Fitting a nanobody to a helical face of an MmcQ/YjbR protein

The chemical problem here is a surface of mixed character. Helices display leucines and a phenylalanine, which are best shielded from water, alongside glutamate, glutamine and serine, which need either water or a polar partner. The target is an MmcQ/YjbR family DNA-binding protein from Bacillota, possibly just one domain of it, and the binder is a nanobody of 119 residues. None of these binders has been made or assayed; structures and binding effects are all predictions.

Target sequence: MTFQETISAYIQERYQITPDFPFKKHPDYLVFRHPRNAKWFALIMPLDAQLLGATENKQLTILTVKLAPELIALLKNQPGYFPAYHMNKEHWLSLSEEIPLSQVFSFIDESYQRSY

Starting nanobody: QVQLVESGGGLVQAGGSLRLSCAASGITLSTYSVGWYRQAPGKERELVAGILRIGGGTYYADSVKGRFTISRDNAKNTVYLQMNSLKPEDTAVYYCAAIGVTKGLSDYWGQGTQVTVSS

Co-folded model of the target and the binder:
């Protein structure tokens, strides 16, 4: 399964949430909304790695989640973490599939709780 | 002049324990989020444990959960990393960092302390 499929399956199994596709020009961007208030808590975006500062022309799939600003400050600049693409960088963090899945799921759960 | 000084590293056999200390001067650590980072030869530096300024929340990398404990002693202006059940893959130079999340604060890094875990 791809990174996107794995994350989507986790969110479906745990929270029974299916994604929205709100970007007309990027129909492959997914958004997961909290059912209580429709707030976004996870975004999955296939991006050109050069948009994240890489020199290599390849596609990366990133997950963007909402975390505590103090945790974001500790994690940004670490391998596999990026300043949030498109979202507020103080409250959101982007991560790639090199981050272990158990850690990814923990961040999804935190983002869900912070969006409540 | 700001200084972070790590201590408590050394050589230890697998399954053993070490306690690292990060003592600060020139700043008040309780106004910072503090992280322990490690760098093994040929690898990039990684965050292994953090203690957050607000609420005192903690973070642990998956590879150290249940084995490492970060703590803060504000009276001593010191942050600790208790490392239990050490494995050879924990071998690295360990750095503490005080990360300024409040406007006007800089980040500060220690010089590092070597931890070597033999099998």
């Amino acid at each position: 399964m791809t990174f996107q499929e794995t994350i989507s399956a986790y969110i479906q199994e745990r929270y029974q949430i299916t994604p929205d596709f709100p970007f007309k020009k990027h129909p492959d961007y997914l958004v997961f909304r909290h059912p209580r208030n429709a707030k976004w808590f996870a975004l999955i975006m296939p991006l050109d790695a050069q948009l994240l500062g890489a020199t290599e022309n390849k596609q990366l799939t990133i997950l963007t989640v909402k975390l505590a600003p103090e945790l974001i400050a500790l994690l940004k600049n670490q391998p596999g973490y990026f300043p949030a693409y498109h979202m507020n960088k103080e409250h959101w963090l982007s991560l790639s599939e090199e981050i272990p899945l158990s850690q990814v799921f923990s961040f999804i759960d935190e983002s869900y709780q912070r969006s409540y | 002049q700001v200084q972070l000084v790590e201590s408590g590293g050394g050589l230890v056999q697998a399954g053993g324990s070490l306690r690292l200390s990060c003592a600060a001067s020139g700043i008040t650590l309780s106004t910072y989020s503090v992280g322990w980072y490690r760098q093994a030869p040929g690898k990039e530096r990684e965050l292994v444990a953090g203690i957050l300024r607000i609420g005192g929340g903690t973070y642990y990398a998956d590879s150290v959960k249940g084995r490492f404990t970060i703590s803060r002693d504000n009276a001593k202006n010191t942050v600790y990393l208790q490392m239990n059940s050490l494995k050879p893959e924990d071998t690295a130079v360990y750095y503490c960092a005080a990360i300024g999340v409040t406007k006007g604060l800089s980040d500060y890094w220690g010089q590092g302390t070597q931890v070597t875990v033999s099998s």

Numbering runs sequentially along each chain, with no antibody scheme. In the starting model, the binder's Ser33, Leu47 and Ile99 gather around the target's Leu74. In CDR2, Leu52 touches the target's Glu70 and Leu71, Arg53 forms a salt bridge with Glu70, and Tyr59 lies against Leu71, Gln103 and Phe107. Each mutant is built on the baseline, the best design so far, and compared with it.

With proline in place of Ser33 and arginine in place of Tyr59, predicted binding comes out far weaker than for the baseline. The mutant has no reliable pose, so we can reason only from the old contacts. Proline removes a backbone NH beside the target's Leu74, and arginine brings a charge to its Leu71 and Phe107. Either could be responsible.

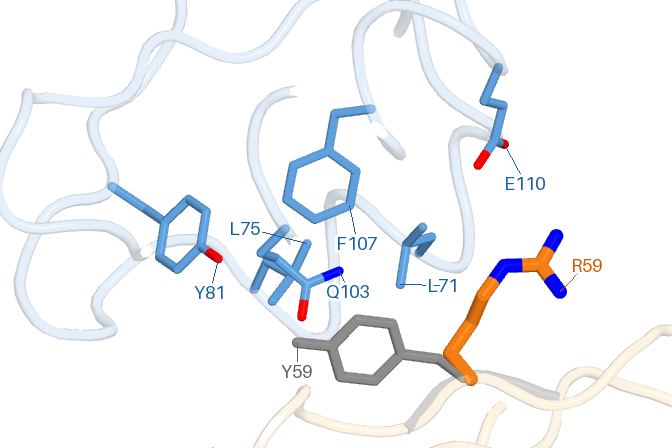
Arginine in place of Tyr59, overlaid on the baseline pose near Leu71, Gln103 and Phe107, with the old side chain gray, the new one orange and target residues blue. Dashes in these pictures mark polar contacts in a single prediction; the description keeps to bonds found in a majority of the models.

Take asparagine in place of Ser33 on its own, and the binder is predicted to hold the target less well. Serine in this CDR1 position rests against the target's Leu74, while the asparagine mutant cannot be placed with confidence. A longer, polar amide is plausibly a poor neighbor for leucine.

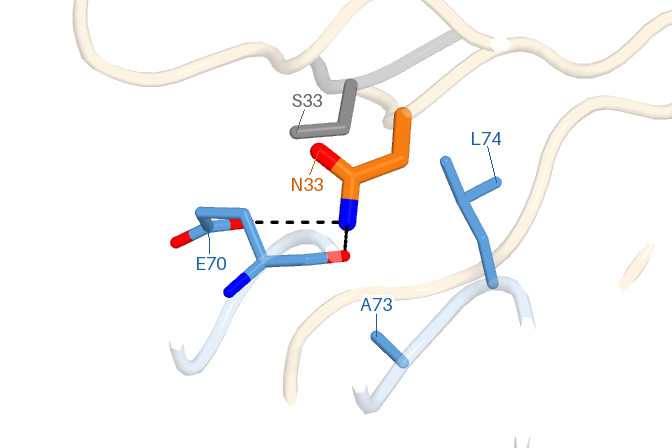
Asparagine in place of Ser33, with the target's Glu70, Ala73 and Leu74.

Arginine in place of Gly35 in CDR1, together with valine in place of Ile99 in CDR3, is predicted to weaken binding greatly. Gly35 only grazes the target's Leu74, and Ile99 covers Ala73 and Leu74. No dependable complex emerges, but the pair adds a bulky charge and removes a methyl group at the same nonpolar spot.

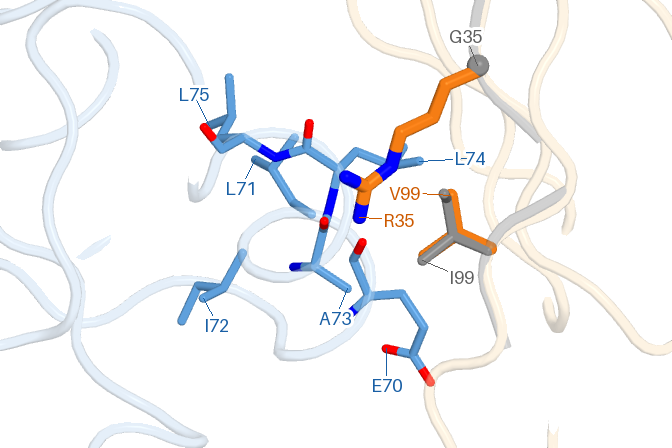
Arginine in place of Gly35 and valine in place of Ile99, overlaid on the baseline pose near the target's Ala73 and Leu74.

Here we model glutamine in place of Tyr59, and it appears to impair binding severely. The docking becomes uncertain, and this time a single edit accounts for it. Glutamine presumably cannot replace the broad ring face that tyrosine offers the target's Leu71 and Phe107.

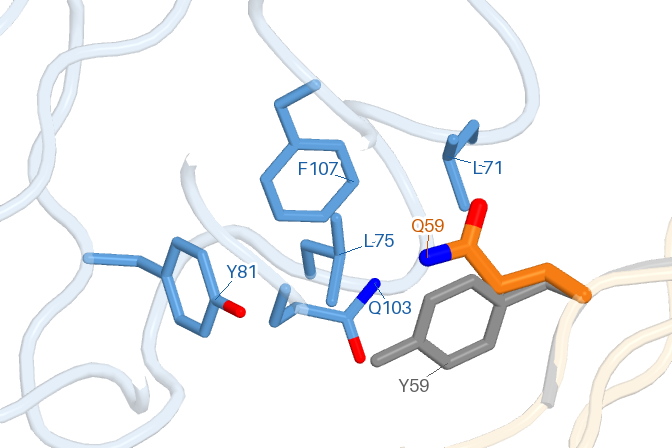
Glutamine in place of Tyr59, overlaid on the baseline pose near the target's Leu71, Gln103 and Phe107.

With leucine in place of Gly35 and lysine in place of Val101, computed binding falls far below the baseline. The binder's Val101 sits against the target's Glu70, so lysine might seem a natural partner, but there is no trustworthy pose to show a salt bridge. Leucine may crowd the target's Leu74 and mask whatever lysine does.

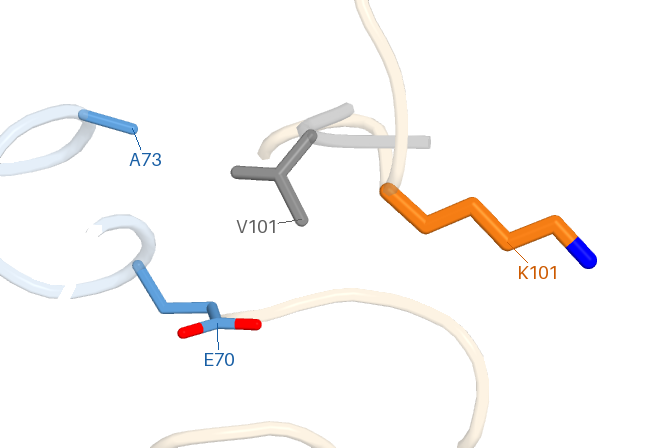
Lysine in place of Val101, overlaid on the baseline pose near the target's Glu70 and Ala73.

As for the mutant with asparagine in place of Arg53 and phenylalanine in place of Tyr59, it is expected to bind much worse. Its orientation on the target is unresolved. Phenylalanine retains the ring, whereas asparagine gives up the charge that pairs with the target's Glu70. Chemistry points to the asparagine, though this pair cannot establish that.

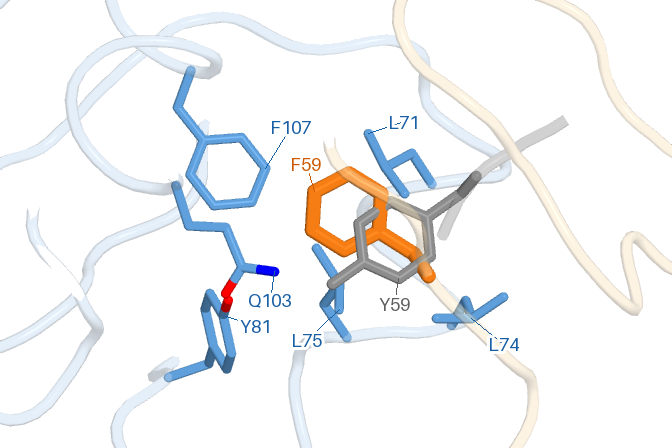
Phenylalanine in place of Tyr59, with the target's Leu71, Gln103 and Phe107.

A lone CDR1 edit, valine in place of Gly35, sharply weakens predicted binding. Glycine's faint contact with the target's Leu74 might look like a gap to fill, yet valine leaves the binder without a settled position. Even a small hydrophobic side chain may be too much here, for the interface or for the nanobody's own fold.

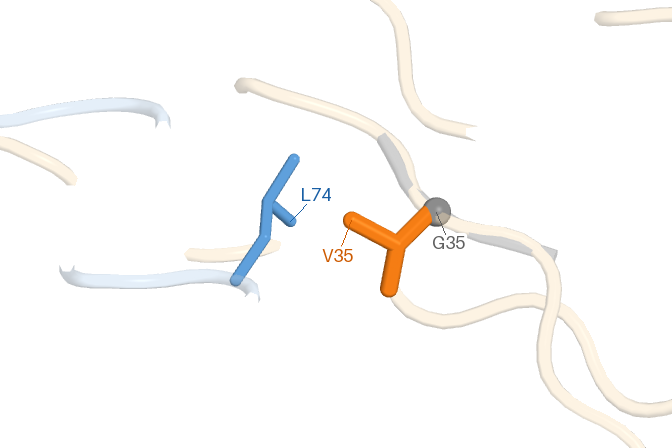
Valine in place of Gly35, overlaid on the baseline pose beside the target's Leu74.

Modeling arginine in place of Gly35 with lysine in place of Tyr59 suggests heavily impaired binding. No convincing arrangement is found. Both edits put positive charge where the baseline meets nonpolar target residues, Leu74 for the first and Leu71 and Phe107 for the second, and their effects cannot be separated.

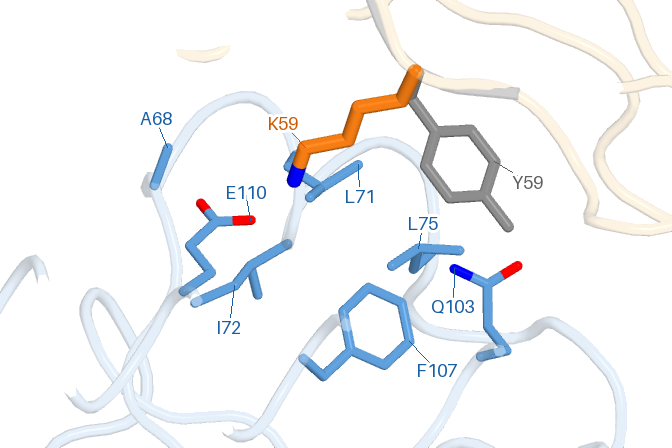
Lysine in place of Tyr59, overlaid on the baseline pose near the target's Leu71, Phe107 and Glu110.

With alanine in place of Leu52 and arginine in place of Tyr59, predicted binding is far weaker than the baseline's. Both original CDR2 side chains lean on the target's Leu71. Shortening one and charging the other probably strips that leucine of its cover, although the model is too unsure of the complex to show it.

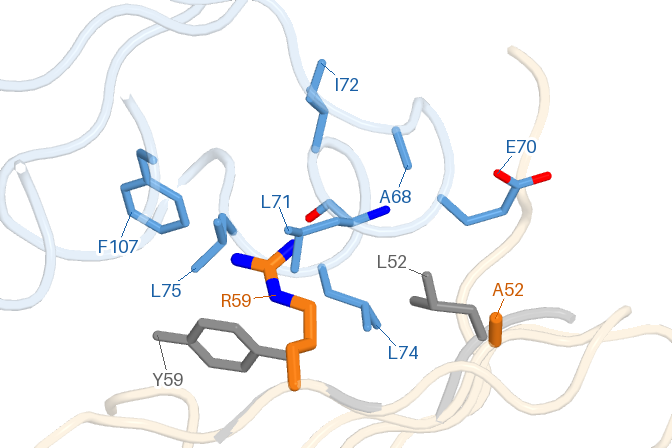
Alanine in place of Leu52 and arginine in place of Tyr59, overlaid on the baseline pose near the target's Glu70, Leu71 and Phe107.

Put tyrosine in place of Gly35, and the binder is predicted to bind much more poorly. The light touch on the target's Leu74 gives way to an undetermined pose. Since valine and tyrosine differ so much in shape and fare alike, lack of room is the simplest reading.

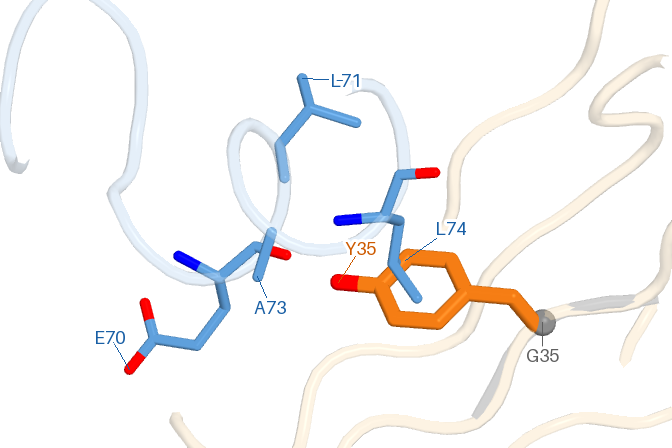
Tyrosine in place of Gly35, overlaid on the baseline pose near the target's Leu71 and Leu74.

Across CDR1 and CDR2, leucine in place of Ser33 with lysine in place of Arg53 greatly weakens computed binding. The new contacts cannot be read reliably. Leucine may be too large for serine's spot against the target's Leu74, or lysine, though still positive, may not match arginine's reach to Glu70.

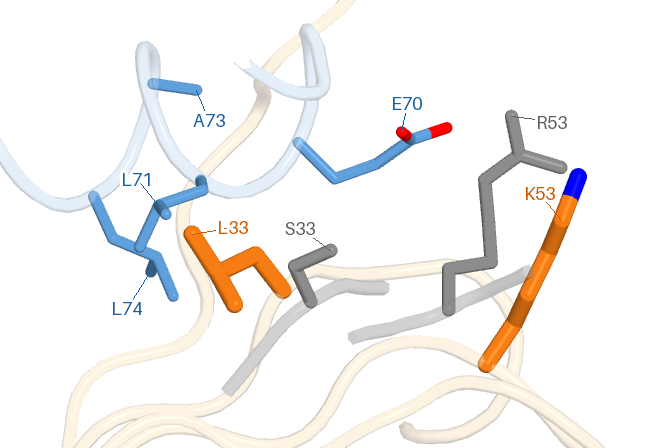
Leucine in place of Ser33 and lysine in place of Arg53, overlaid on the baseline pose near the target's Glu70 and Leu74.

Here we model tyrosine in place of Leu52, and it appears to enhance binding. The ring keeps leucine's contacts with the target's Glu70 and Leu71 and extends to Ala68, in a loop. Elsewhere the binder's Leu47 gains contact with the target's Gln78, while its Ile54 leaves Glu70. A broader, flatter side chain likely covers this end of the helix more fully. Tyr52 is carried forward in the new baseline.

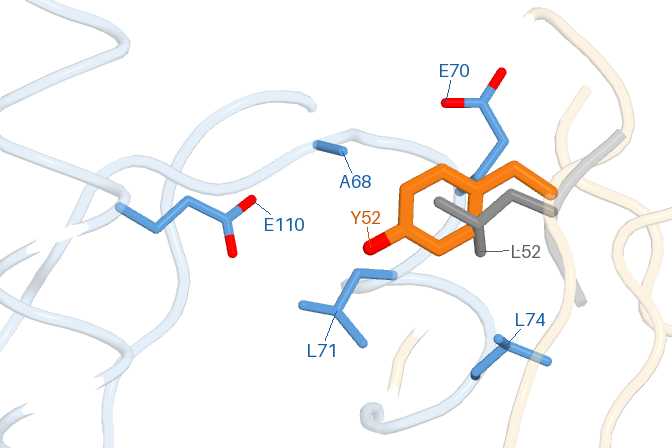
Tyrosine in place of Leu52, with the target's Ala68, Glu70 and Leu71.

With asparagine in place of Gly50 and methionine in place of Ile51, predicted binding drops far below this baseline. The binder's Gly50 just brushes the target's Leu74, and Ile51 makes no consistent target contact. With the pose in doubt, crowding by asparagine and a disturbance of CDR2 by methionine both remain possible.

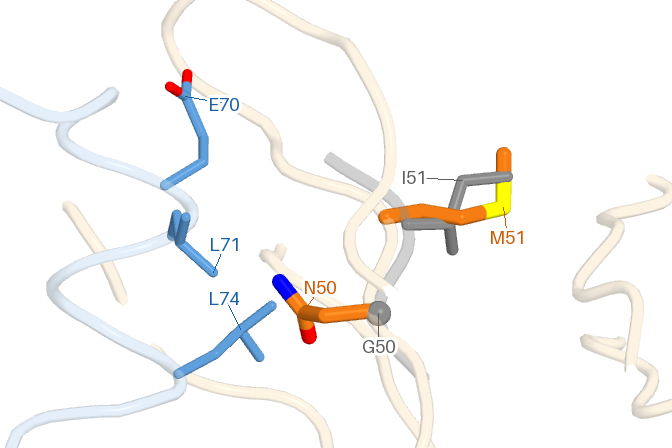
Asparagine in place of Gly50 and methionine in place of Ile51, overlaid on the baseline pose near the target's Leu71 and Leu74.

As for tyrosine in place of Ser33 with isoleucine in place of Tyr52, that mutant is expected to bind much worse. It finds no clear seat on the target. It gives up the ring spanning the target's Ala68, Glu70 and Leu71 and inserts one beside Leu74, where space may be short. Either change could do the damage.

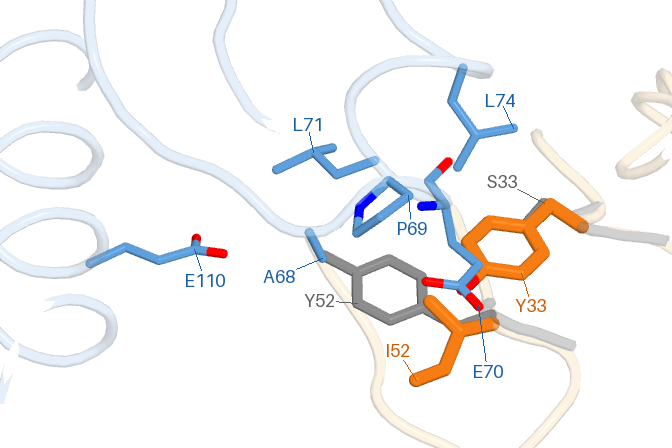
Tyrosine in place of Ser33 and isoleucine in place of Tyr52, overlaid on the baseline pose near the target's Ala68, Glu70 and Leu74.

One CDR2 edit, serine in place of Tyr59, weakens predicted binding by a wide margin. Here there is a pose to inspect. Serine scarcely reaches the target's Leu71 and loses Gln103 and Phe107 altogether, and the binder's Leu47 loses its packing and backbone hydrogen bond with the target's Gln78. As with glutamine, the missing ring is the likely cause.

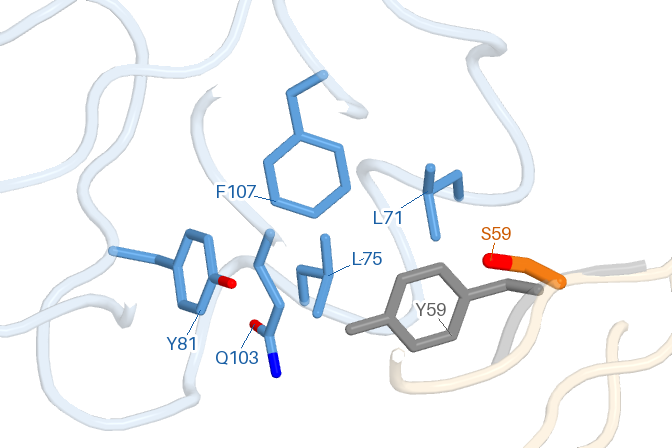
Serine in place of Tyr59, with the target's Leu71, Gln103 and Phe107.

Modeled alone, arginine in place of Gly35 appears to impair binding drastically. Again no credible complex forms once a side chain is added next to the target's Leu74. This edit could therefore account for both earlier pairs that contained it, which tells us little about their other edits.

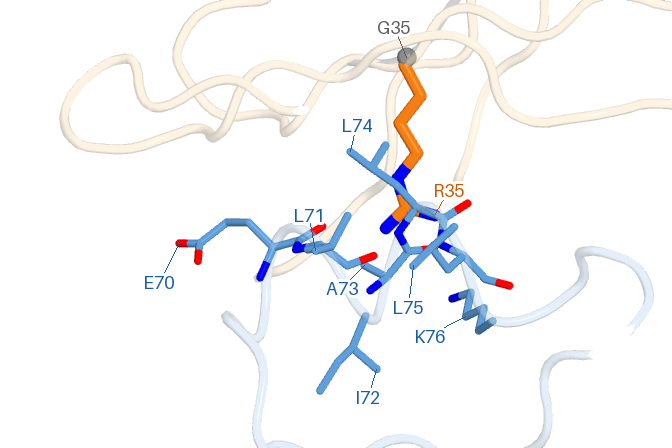
Arginine in place of Gly35, overlaid on the baseline pose near the target's Leu71, Leu74 and Leu75.

With isoleucine in place of Val34 and asparagine in place of Arg53, computed binding comes out far weaker than the baseline's. The binder's Val34 hardly meets the target's Leu74, whereas Arg53 both lies against Glu70 and pairs with its charge. The mutant's placement is uncertain, but a second poor result with Asn53 adds to the suspicion that the salt bridge matters.

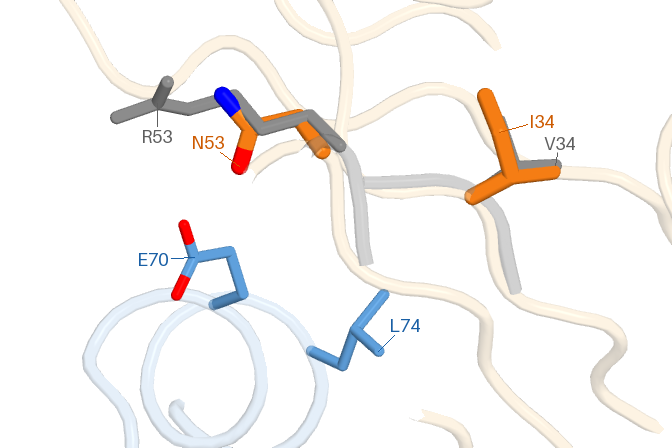
Isoleucine in place of Val34 and asparagine in place of Arg53, overlaid on the baseline pose near the target's Glu70 and Leu74.

Put arginine in place of Gly50 and asparagine in place of Gly100, and predicted binding is much worse. These glycines skim the target's Leu74 and Ala73, respectively, and the mutant yields no firm pose. They may allow a close approach or a backbone shape that larger residues prevent, though we cannot say which edit matters more.

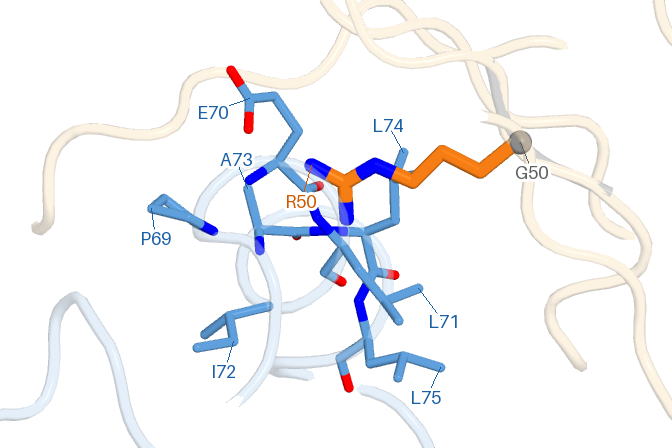
Arginine in place of Gly50, overlaid on the baseline pose near the target's Glu70, Leu71 and Leu74.

In CDR1 and CDR2, alanine in place of Ser33 with phenylalanine in place of Tyr59 strengthens predicted binding. Each edit removes a hydroxyl. Alanine keeps the contact with the target's Leu74 and adds Glu70, while phenylalanine retains Leu71, Gln103 and Phe107. Burying less polar surface may help, but neither edit can take sole credit. The binder's Leu47 loses its contacts with the target's Gln78, so those seem dispensable. Phe59 is evidently tolerated here, which points further toward Asn53 in their earlier pairing. Both edits are kept.

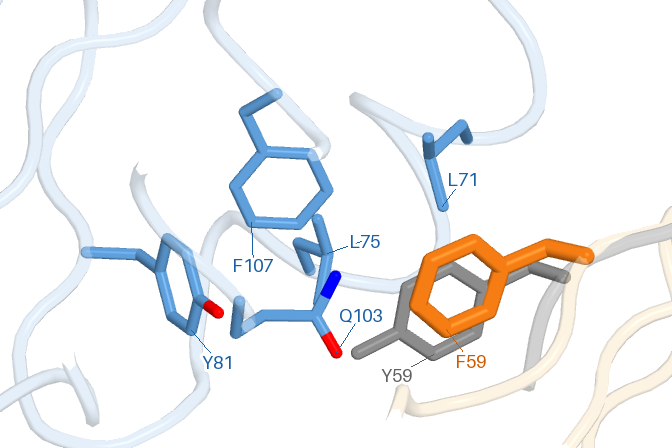
Phenylalanine in place of Tyr59, with the target's Leu71, Gln103 and Phe107.

The best design overall thus carries Ala33, Tyr52 and Phe59. It is predicted to bind far better than the starting nanobody, with moderate confidence in the modeled interface.

Final nanobody: QVQLVESGGGLVQAGGSLRLSCAASGITLSTYAVGWYRQAPGKERELVAGIYRIGGGTFYADSVKGRFTISRDNAKNTVYLQMNSLKPEDTAVYYCAAIGVTKGLSDYWGQGTQVTVSS

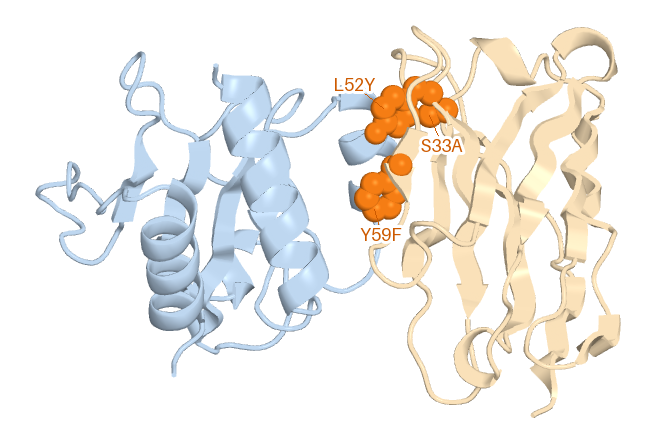
The whole final complex, with the target pale blue, the binder pale orange and the side chains that differ from the start as orange spheres.

What the predictions favor on this target is close, largely nonpolar cover for its Leu71 and Leu74. The binder does best with aromatic rings at two positions: tyrosine at 52, over the target's Ala68, Glu70, Leu71 and Leu74, and phenylalanine or tyrosine at 59, against Leu71, Gln103 and Phe107. Near the target's Leu74 they favor small binder residues, alanine or serine at 33 and glycine at 35, flanked by Leu47 and Ile99. Arg53 and its salt bridge to the target's Glu70 look worth keeping, as do the binder's Gly50 and Gly100, though these were changed only in pairs. The framework adds modeled hydrogen bonds that no edit probes, from Tyr37 to the target's Leu74 backbone, Arg45 to Gln78, and Asp62 to Ser102 and Gln103.

The predictions argue against adding a side chain at binder position 35, enlarging 33, or trading the ring at 59 for a polar or charged group. On this surface, a glycine that only just reaches the target need not mean there is room to spare.